# Reading a Nanobody Interface on a Fic Family Protein, One Mutation at a Time

The target is a Fic family protein from Corynebacterium; the sequence shown may be one domain of it. Many Fic proteins transfer AMP onto other proteins. The binder is a nanobody, a single antibody domain that meets its target mainly through three loops, CDR1, CDR2 and CDR3.

Every structure and binding outcome below came from a structure prediction model; nothing was measured.

Target sequence: MLRGLPRDEFVSELAEFWGEINVIHPFREGNTRTQTVYFADLTRHAGYNLEPAAFLDAEVRDAFVAARFHSQDTGDNAKLAEVLNRIVR

Starting nanobody sequence: QVQLQESGGGLVQAGGSLRLSCTTSGLTFRTAYLSWFRQAPGEEREFVGAIFGNLDTPDYADSVKGRFTISRDNAKNTFYLQMNSLKTEDTAVYYCAALEFRLDSGFRYFMYWGQGTQVTVSS

Predicted structure:
């Protein structure tokens, strides 16, 4: 079991992994839902929660999209980590 | 210890079909992003398609959409690329790859590659 790892460490690693997938296959609007389902499942198995419904909030969704473009364009996943830190529970 | 091995490449006429297999060991599919790439002589490696190990919905490059299909068999630790309606421009060395998030390793991730298999499409 991987439960008990610090939340901030998990969020940082999740952002790095999510960003690497976007490098391999650049972000397109059509692949967001599939990625979100996968990462919600991964997060749950790590002992945290990332509800896909969080992305129904327009402010969260817009920040997330901007963060993914930033990661894709620059390789810097800090903005992605910021958004994930707001919504991983 | 993670190994990926492609098989199924070969020579095929345009309009034909081939099925590539990527047999893996040491990989946990549930936490992996399983992908296919190809590289033609003198070109950069090109993304072909991918599937998450725990989902059934693959994603594809536009150039192969509708012609290529990715699937997996979790029991065999194997994923596949079914290539239909092949064109001469599909000629390339095809590589399978996996990006794995290691939940048991403190949330480390690693990218692994196969050795490649040649696909040649003749007119």
């Amino acid at each position: 079991m991987l439960r008990g790892l610090p939340r901030d460490e998990f969020v940082s690693e999740l952002a790095e992994f999510w960003g690497e997938i976007n490098v391999i296959h650049p972000f397109r609007e059509g692949n967001t839902r599939t990625q979100t389902v996968y990462f919600a499942d991964l997060t749950r198995h790590a002992g945290y929660n990332l509800e896909p419904a969080a992305f129904l909030d327009a402010e969260v969704r817009d920040a997330f999209v901007a963060a993914r473009f930033h990661s894709q364009d620059t390789g810097d996943n800090a903005k992605l980590a910021e958004v994930l830190n707001r919504i991983v529970r | 210890q993670v190994q990926l091995q492609e098989s199924g490449g070969g020579l095929v006429q345009a309009g034909g079909s081939l099925r590539l297999s990527c047999t893996t060991s040491g990989l946990t599919f549930r936490t992996a992003y399983l992908s296919w790439f190809r590289q033609a002589p003198g070109e950069e490696r090109e993304f072909v398609g991918a599937i998450f190990g725990n989902l059934d919905t693959p994603d594809y490059a536009d150039s192969v959409k509708g012609r290529f299909t990715i699937s997996r068999d979790n029991a065999k630790n194997t994923f596949y690329l079914q290539m239909n309606s092949l064109k001469t421009e599909d000629t390339a060395v095809y590589y399978c790859a996996a990006l794995e998030f290691r939940l048991d390793s403190g949330f480390r991730y690693f990218m692994y590659w196969g050795q490649g298999t040649q696909v040649t499409v003749s007119s």

Residues are numbered sequentially along each chain, not by an antibody numbering scheme.

## The starting design and how it sits

The starting nanobody lay across helices of the target, with CDR3 supplying much of the contact. There, binder Leu99, Phe101, Leu103, Phe107 and Tyr109 covered a greasy surface that included target Phe10, Phe17, Ile21, Leu42 and Ala46. Acidic target residues, Glu13, Glu16 and Glu20, bordered that surface.

CDR1 and CDR2 covered the neighbouring ground. Binder Arg30 formed a salt bridge with target Asp41, and the backbone of binder Thr31 hydrogen-bonded to target Tyr38. Binder Phe52 and Leu55 packed against target Thr34 and Tyr38, while binder Asn54 hydrogen-bonded to Asp41. At the edge, binder Asp59 and Asp62 paired with target Arg28, although binder Lys65 placed a like charge near that arginine.

Each design below was compared with the parent sequence, meaning the best design up to that point. The starting nanobody was the first parent.

## Design 1: Phe52Met/Asp59Tyr/Phe107Asn

Two of these mutations fell in CDR2. Phe52 packed on target Ile21, Thr34, Gln35 and Tyr38, and Asp59 contacted target His25 and formed a salt bridge with Arg28. The third was in CDR3, where Phe107 packed on target Leu5, Phe10, Glu13 and Ala46.

The triple mutant was a poorer predicted binder than the parent sequence, which was kept. The model could not place the new side chains with confidence. Asparagine's polar amide probably suits the greasy surface around Phe10 less well than a phenylalanine ring, but the three effects cannot be separated.

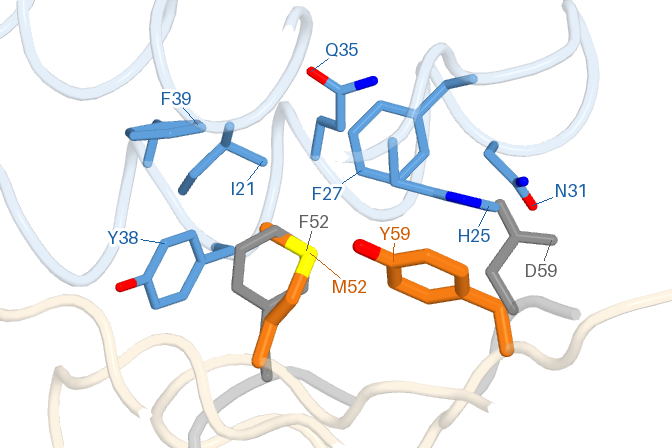
Close-up of Phe52Met and Asp59Tyr, with the old side chains in gray, the new ones in orange and target residues, including Ile21, His25, Gln35 and Tyr38, in blue. In every panel, a dashed line is a polar contact in that particular model; some don't hold up in repeat predictions, and the text doesn't count them.

## Design 2: Leu55Phe/Glu100Lys/Tyr109Arg

Leu55, in CDR2, packed on target Thr34 and Tyr38. In CDR3, Glu100 made only slight contact with target Phe17, whereas Tyr109 packed on Glu16, Phe17 and Glu20. Two of the mutations therefore brought positive charge close to an acidic part of the target.

Predicted binding was reduced, and the parent sequence stayed in place. No reliable new contacts could be read from the model. Attraction to the glutamates may not have made up for the lost tyrosine ring, though Leu55Phe could also have contributed.

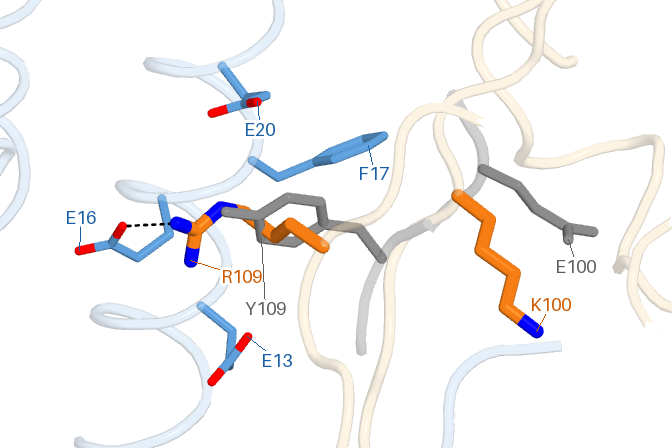
Close-up of Tyr109Arg and Glu100Lys beside target Glu13, Glu16, Phe17 and Glu20.

## Design 3: Asn54Thr/Phe107Ile

Asn54, in CDR2, packed on target Tyr38 and hydrogen-bonded to Asp41. Phe107 still held its CDR3 position against target Leu5, Phe10, Glu13 and Ala46. Isoleucine would keep that side chain greasy but remove its ring.

This pair was predicted to weaken binding by a large margin, so the parent sequence did not change. The interface was modelled too uncertainly to show replacement contacts. One plausible factor is that isoleucine offers less flat surface than phenylalanine, but Asn54Thr was changed at the same time.

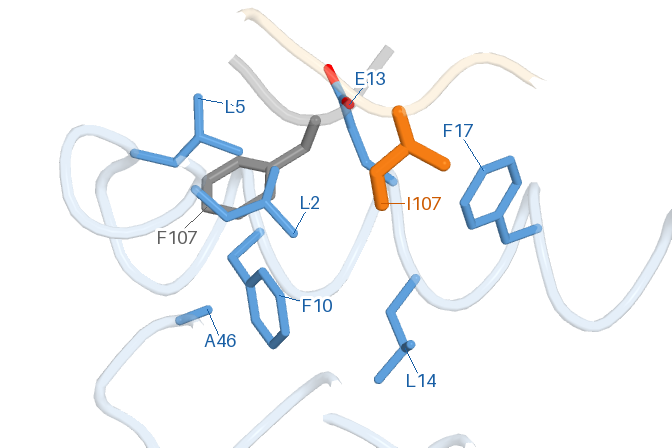
Close-up of Phe107Ile among target Leu5, Phe10, Glu13 and Ala46.

## Design 4: Leu99Pro/Phe107Met

Leu99 sits early in CDR3, where it packed on target Phe17, Glu20, Ile21 and Ile24. The second mutation gave position 107 a flexible, ringless methionine in place of the phenylalanine that met Phe10 and its neighbours.

The design fell far below the parent sequence in silico and was not carried forward. Its side chains had no trustworthy placement. Proline restricts the backbone and may have disturbed the loop, but the model cannot divide the loss between the two positions.

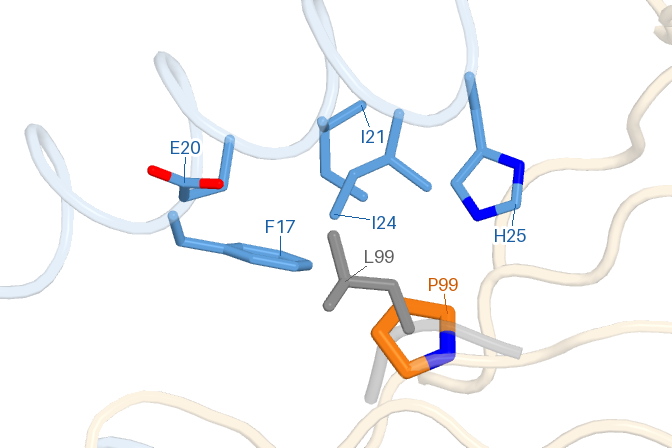
Close-up of Leu99Pro beside target Phe17, Glu20, Ile21 and Ile24.

## Design 5: Leu99Tyr/Phe107Asn

Here Leu99, packed on target Phe17, Glu20, Ile21 and Ile24, became a larger aromatic residue with a hydroxyl group. Phe107 was again replaced by asparagine, this time without the CDR2 mutations of Design 1.

The parent sequence remained the better predicted binder. Neither new side chain was positioned confidently. The polar asparagine is again a reasonable suspect on a greasy surface, but tyrosine at 99 was not tested alone.

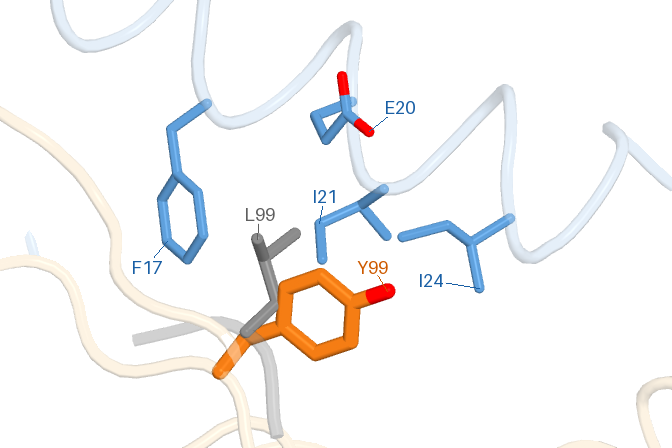
Close-up of Leu99Tyr against target Phe17, Glu20, Ile21 and Ile24.

## Design 6: Glu100Ser/Phe101Leu/Gly106Glu

All three mutations were in CDR3. Phe101 was the main contact, packing on target Glu13, Phe17 and Leu42. Glu100 lightly touched Phe17, and Gly106 did the same with Leu5.

Predicted binding was much reduced, leaving the parent sequence unchanged. The model gave no dependable view of the altered contacts. Leucine is smaller than phenylalanine and may have filled the space at 101 less completely, although the effects of serine and glutamate are mixed into the result.

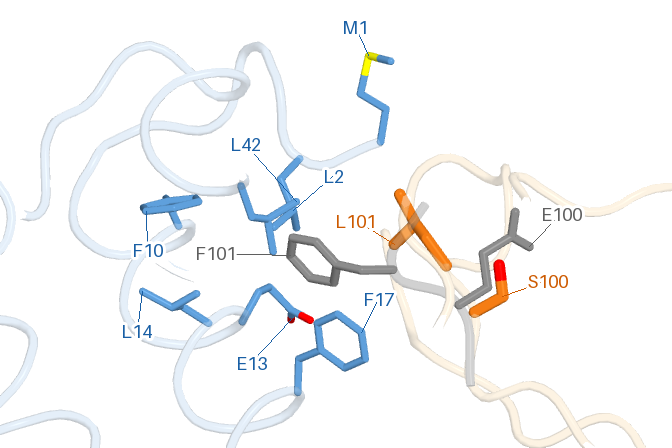
Close-up of Phe101Leu and Glu100Ser near target Glu13, Phe17 and Leu42.

## Design 7: Thr31His

This single mutation was in CDR1. Thr31 used its backbone to hydrogen-bond to target Tyr38, while the residue packed on Leu42.

The mutation was predicted to strengthen binding, and Thr31His became the parent sequence. His31 kept both contacts and also packed on target His45. Elsewhere, the contact between binder Phe37 and target Ile24 was lost. Histidine's larger side chain likely covers more of the target while leaving the backbone hydrogen bond intact.

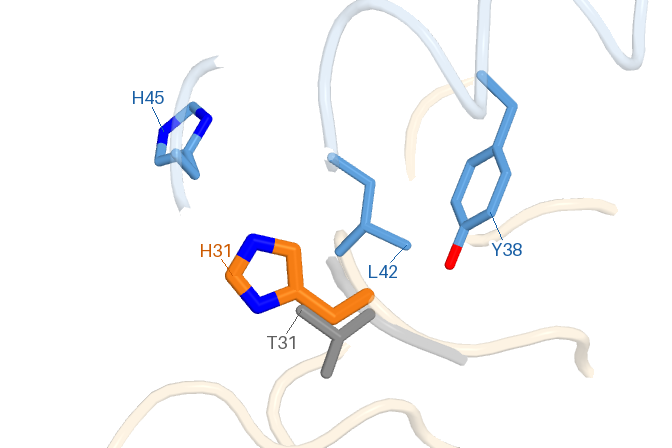
Close-up of Thr31His with target Tyr38, Leu42 and His45.

## Design 8: Arg30Glu/Leu99Arg/Tyr109Lys

Arg30, beside the new His31, formed a salt bridge with target Asp41. Leu99 packed on target Phe17, Glu20 and Ile21, and Tyr109 on Glu16, Phe17 and Glu20. The mutations reversed the charge at 30 and placed new positive charges at 99 and 109.

This was a far poorer predicted binder, so the Thr31His parent was retained. The variant had no confident interface. Glu30 would put a negative charge near Asp41, where repulsion is likely, but the two CDR3 mutations may also have been costly.

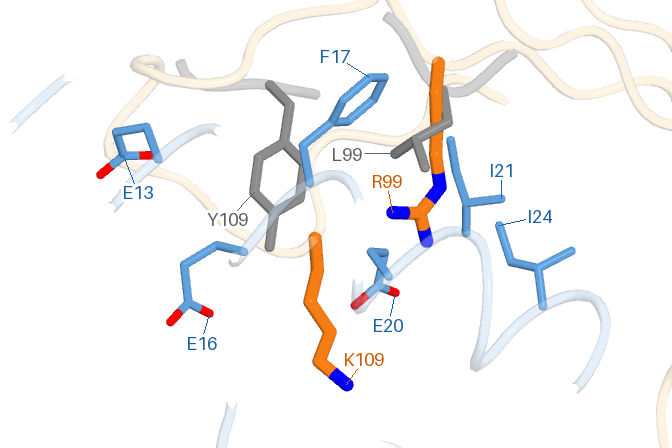
Close-up of Leu99Arg and Tyr109Lys, laid onto the earlier design's pose, near target Glu16, Phe17 and Glu20.

## Design 9: Phe107Tyr

Phe107 packed on target Leu5, Phe10, Glu13 and Ala46. Tyrosine keeps the aromatic ring and adds a hydroxyl group.

Predicted binding was essentially unchanged, and the parent sequence kept Phe107. Tyr107 still packed on target Phe10 and Glu13; it gained contact with Glu9 but lost Leu5 and Ala46. The preserved ring probably explains why the swap was tolerated.

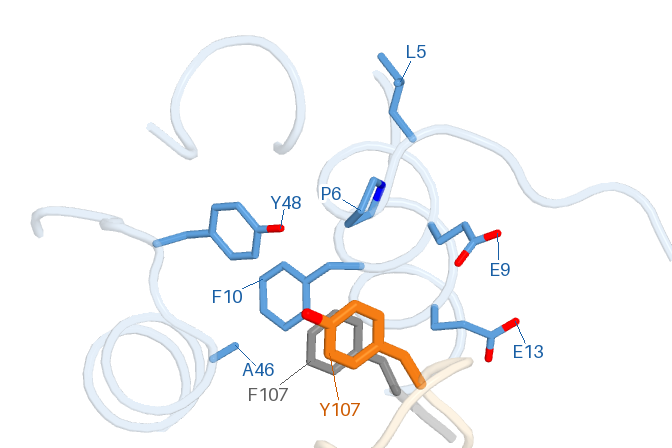
Close-up of Phe107Tyr among target Leu5, Glu9, Phe10, Glu13 and Ala46.

## Design 10: Phe107Tyr/Met111Arg

The tyrosine at 107 was now combined with a mutation near the end of CDR3. Met111 packed on target Ile24, and arginine would replace its greasy side chain with a positively charged one.

The pair outperformed the parent sequence in silico and replaced it. Arg111 formed a salt bridge with target Glu20. Tyr107 packed on Phe10 and Glu13, and binder Tyr109 gained contact with Glu13, while binder Leu99 lost Ile21. Because Phe107Tyr alone had made no difference, the gain probably depends on Arg111 and its attraction to Glu20.

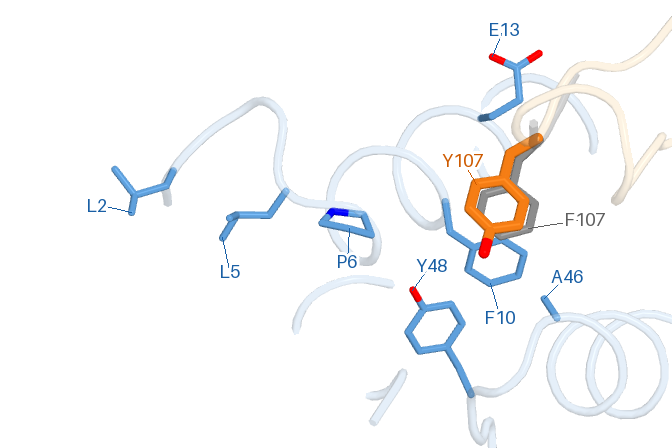
Close-up of Phe107Tyr with target Phe10, Glu13 and Ala46.

## Design 11: Asp59Phe/Tyr109Leu

In the new parent, Asp59 hydrogen-bonded to target His25 and Asn31. Tyr109 made a backbone hydrogen bond to Glu13 and packed on Glu13, Glu16, Phe17 and Glu20.

The double mutant was predicted to bind far more weakly, and the parent sequence was kept. Phe59 packed on target Asn31 and Thr34, while Leu109 retained only Phe17 and Glu20. Binder Tyr33 and Tyr107 gained some contacts, but binder Phe101 lost Phe10. The smaller, ringless leucine probably covered less of the acidic edge, though Phe59 may share responsibility.

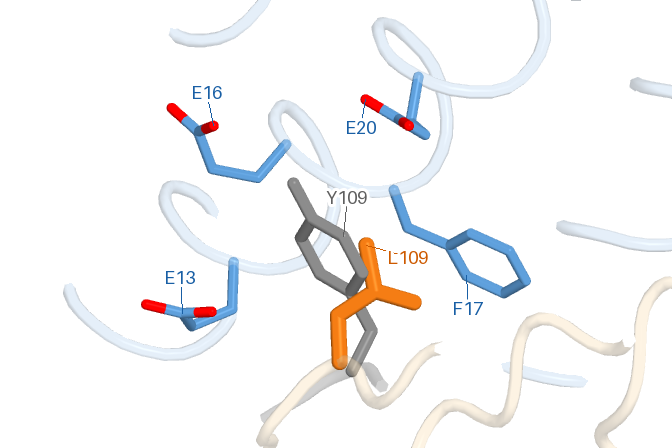
Close-up of Tyr109Leu beside target Glu13, Glu16, Phe17 and Glu20.

## Design 12: Leu55Pro/Phe101Glu

Leu55 packed on target Thr34, Val37 and Tyr38 from CDR2. Phe101 was buried more extensively in CDR3 contacts, meeting target Phe10, Glu13, Leu14, Phe17 and Leu42.

In silico, the design underperformed the parent sequence badly and was set aside. No confident contacts replaced the old ones. A negative charge at 101 is poorly matched to greasy neighbours and to nearby Glu13, but proline at 55 prevents a clean assignment.

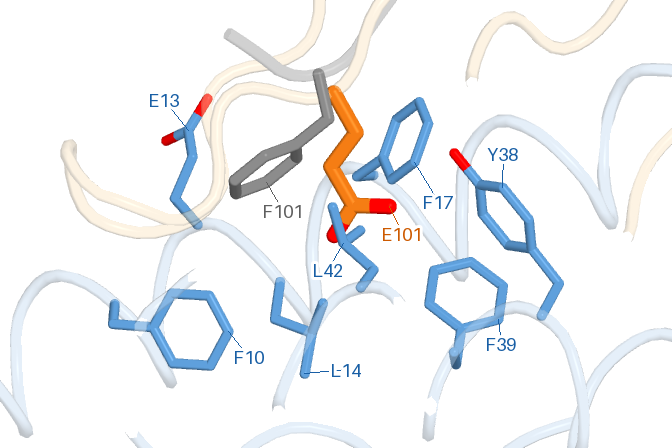
Close-up of Phe101Glu, laid onto the earlier design's pose, near target Phe10, Glu13, Phe17 and Leu42.

## Design 13: Ala32Arg/Tyr107Trp/Arg111Leu

Ala32, in CDR1, lightly touched target Tyr38. In CDR3, Tyr107 packed on Phe10 and Glu13, and Arg111 held its salt bridge with Glu20. The mutations enlarged the first two side chains and removed the charge from the third.

The parent sequence was a much better predicted binder and remained in use. The variant's interface could not be resolved reliably. Leucine cannot form the charge pair with Glu20, which may explain part of the loss; the two bulkier residues leave the rest open.

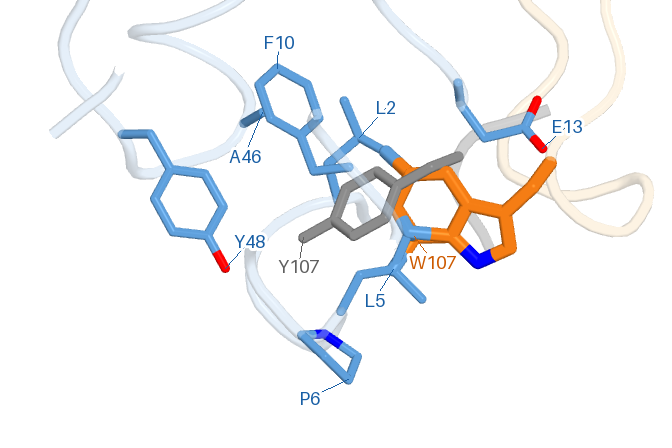
Close-up of Tyr107Trp near target Leu5, Phe10, Glu13 and Ala46.

## Design 14: Arg30Leu/Asn54Lys

Both positions faced target Asp41. Arg30 formed a salt bridge with it and packed on His45, while Asn54 supplied a hydrogen bond. The double mutation removed one positive charge and introduced another nearby.

Predicted binding dropped sharply, so the parent sequence stayed. Lys54 did form a salt bridge with Asp41, but Leu30 made only slight contact with Tyr38. Binder His31 also lost Leu42, and binder Tyr109 lost Glu13. Moving the positive charge apparently did not compensate for losing Arg30 and the surrounding contacts.

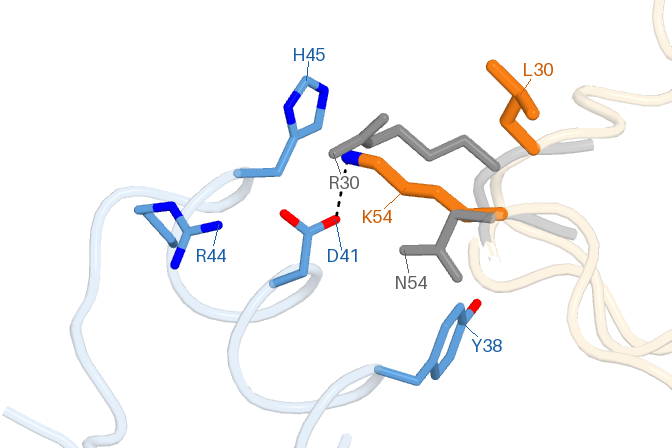
Close-up of Arg30Leu and Asn54Lys around target Tyr38, Asp41 and His45.

## Design 15: Arg30Ile/Asp59Gln

Arg30 was again replaced by a greasy residue, removing the partner of target Asp41. Asp59, which hydrogen-bonded to target His25 and Asn31, became an uncharged glutamine.

This pair was predicted to weaken binding, and the parent sequence was retained. Ile30 only grazed Tyr38 and His45. Gln59 still packed on His25 without the earlier hydrogen bonds, and binder Tyr107 gained Glu9. The missing charge opposite Asp41 is a likely contributor, but the result belongs to both mutations.

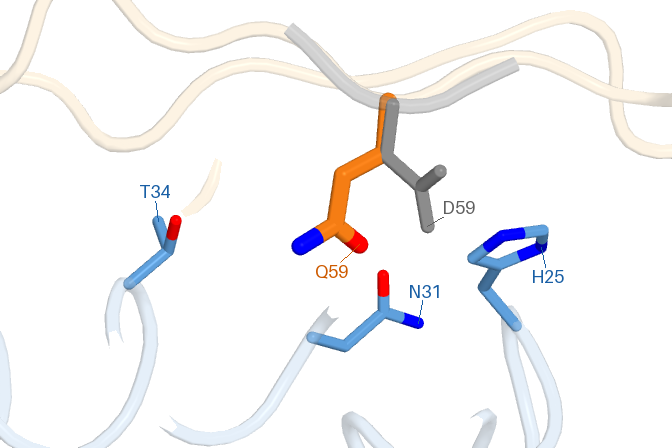
Close-up of Asp59Gln near target His25, Asn31 and Thr34.

## Design 16: Asp59Ser/Leu103Tyr/Arg108Thr

Asp59 made the same hydrogen bonds to His25 and Asn31. In CDR3, Leu103 packed on target Leu42, His45 and Ala46, while Arg108 made slight contact with Glu13.

The triple mutant was a better predicted binder and became the parent sequence. Tyr103 kept all three packing partners, and its side chain added a hydrogen bond to the backbone of Leu42. Ser59 barely met His25, and Thr108 remained marginal. Binder Ala32 also gained a backbone hydrogen bond to Tyr38, and binder Tyr107 regained Ala46. Tyrosine's combination of ring and hydroxyl group is the clearest explanation in the contacts, but none of the mutations was isolated.

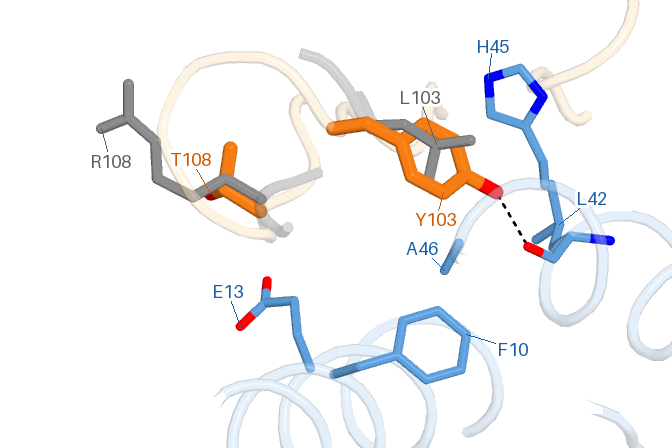
Close-up of Leu103Tyr and Arg108Thr with target Glu13, Leu42, His45 and Ala46.

## Design 17: Asn54Arg/Leu55Phe/Phe101Trp

Asn54 hydrogen-bonded to target Asp41 and packed on Tyr38, and Leu55 packed on Thr34 and Tyr38. Phe101 met Phe10, Glu13, Leu14, Phe17 and Leu42. All three mutations introduced larger side chains.

The design was a far poorer predicted binder than the parent sequence, which was left unchanged. The new arrangement could not be modelled with confidence. Crowding is a possible reason, especially at the well-packed position 101, but the three mutations cannot be judged separately.

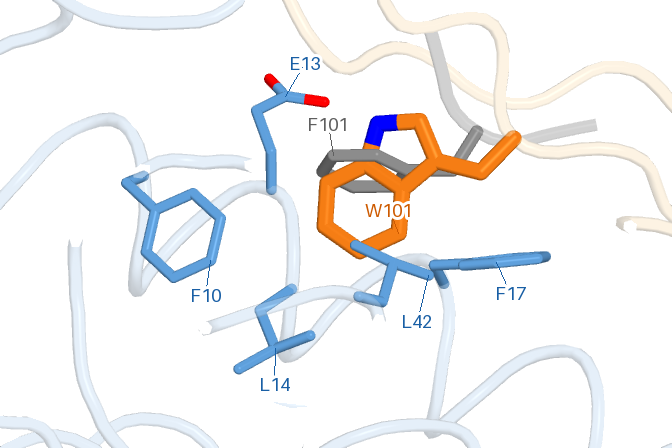
Close-up of Phe101Trp among target Phe10, Glu13, Leu14, Phe17 and Leu42.

## The final design

The best design overall was the one from Design 16. Relative to the starting nanobody, it carried Thr31His/Asp59Ser/Leu103Tyr/Phe107Tyr/Arg108Thr/Met111Arg. It was a far better predicted binder than the start, and its interface was modelled confidently.

Final nanobody sequence: QVQLQESGGGLVQAGGSLRLSCTTSGLTFRHAYLSWFRQAPGEEREFVGAIFGNLDTPSYADSVKGRFTISRDNAKNTFYLQMNSLKTEDTAVYYCAALEFRYDSGYTYFRYWGQGTQVTVSS

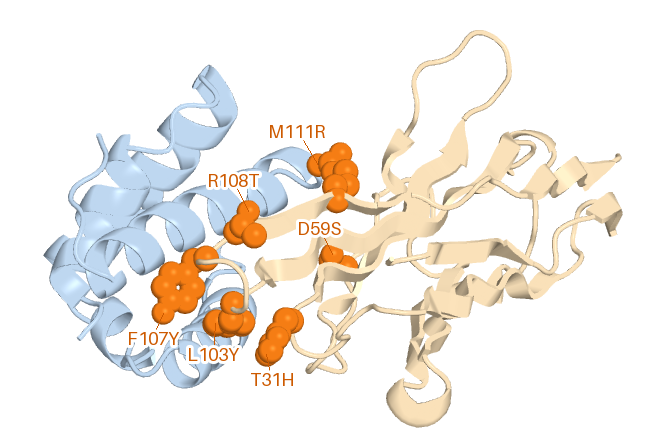
The whole final complex, with the target in pale blue, the binder in pale orange and the side chains that differ from the start as orange spheres.

## What this target wants from a binder

The predictions favor a greasy, aromatic CDR3 ringed by well-placed polar and charged contacts. At its centre, Phe101 fits among target Phe10, Leu14, Phe17 and Leu42. Leucine, glutamate and tryptophan there appeared only in much weaker designs, always with other mutations. Leu99 is also best kept: designs with proline, tyrosine or arginine all lost ground.

Position 107 favors a phenylalanine or tyrosine ring. Asparagine, isoleucine, methionine and tryptophan occurred only in losing combinations. Tyr109 likewise looks valuable against Glu13, Glu16, Phe17 and Glu20, since arginine, lysine and leucine all accompanied losses. At 103, tyrosine is promising because it both packs and hydrogen-bonds, although its benefit was not isolated.

Charge helps where it has a partner. Arg111 opposite target Glu20 has the strongest support, and Arg30 opposite Asp41 should be kept; glutamate, leucine and isoleucine at 30 all came with weaker predictions. Asn54 suits its place near Asp41 and Tyr38, and neither threonine, lysine nor arginine appeared there in a successful design. In CDR1, His31 was favored on its own merits.

Position 59 is less settled. Serine was accepted in the best design, while tyrosine, phenylalanine and glutamine appeared in weaker ones, so the original aspartate does not seem essential. The main things to avoid are polar or ringless side chains at 107, changes to Phe101, and extra positive charge that costs packing at 99 or 109. Most of these warnings come from combined mutations, so single changes would be the best way to sharpen them.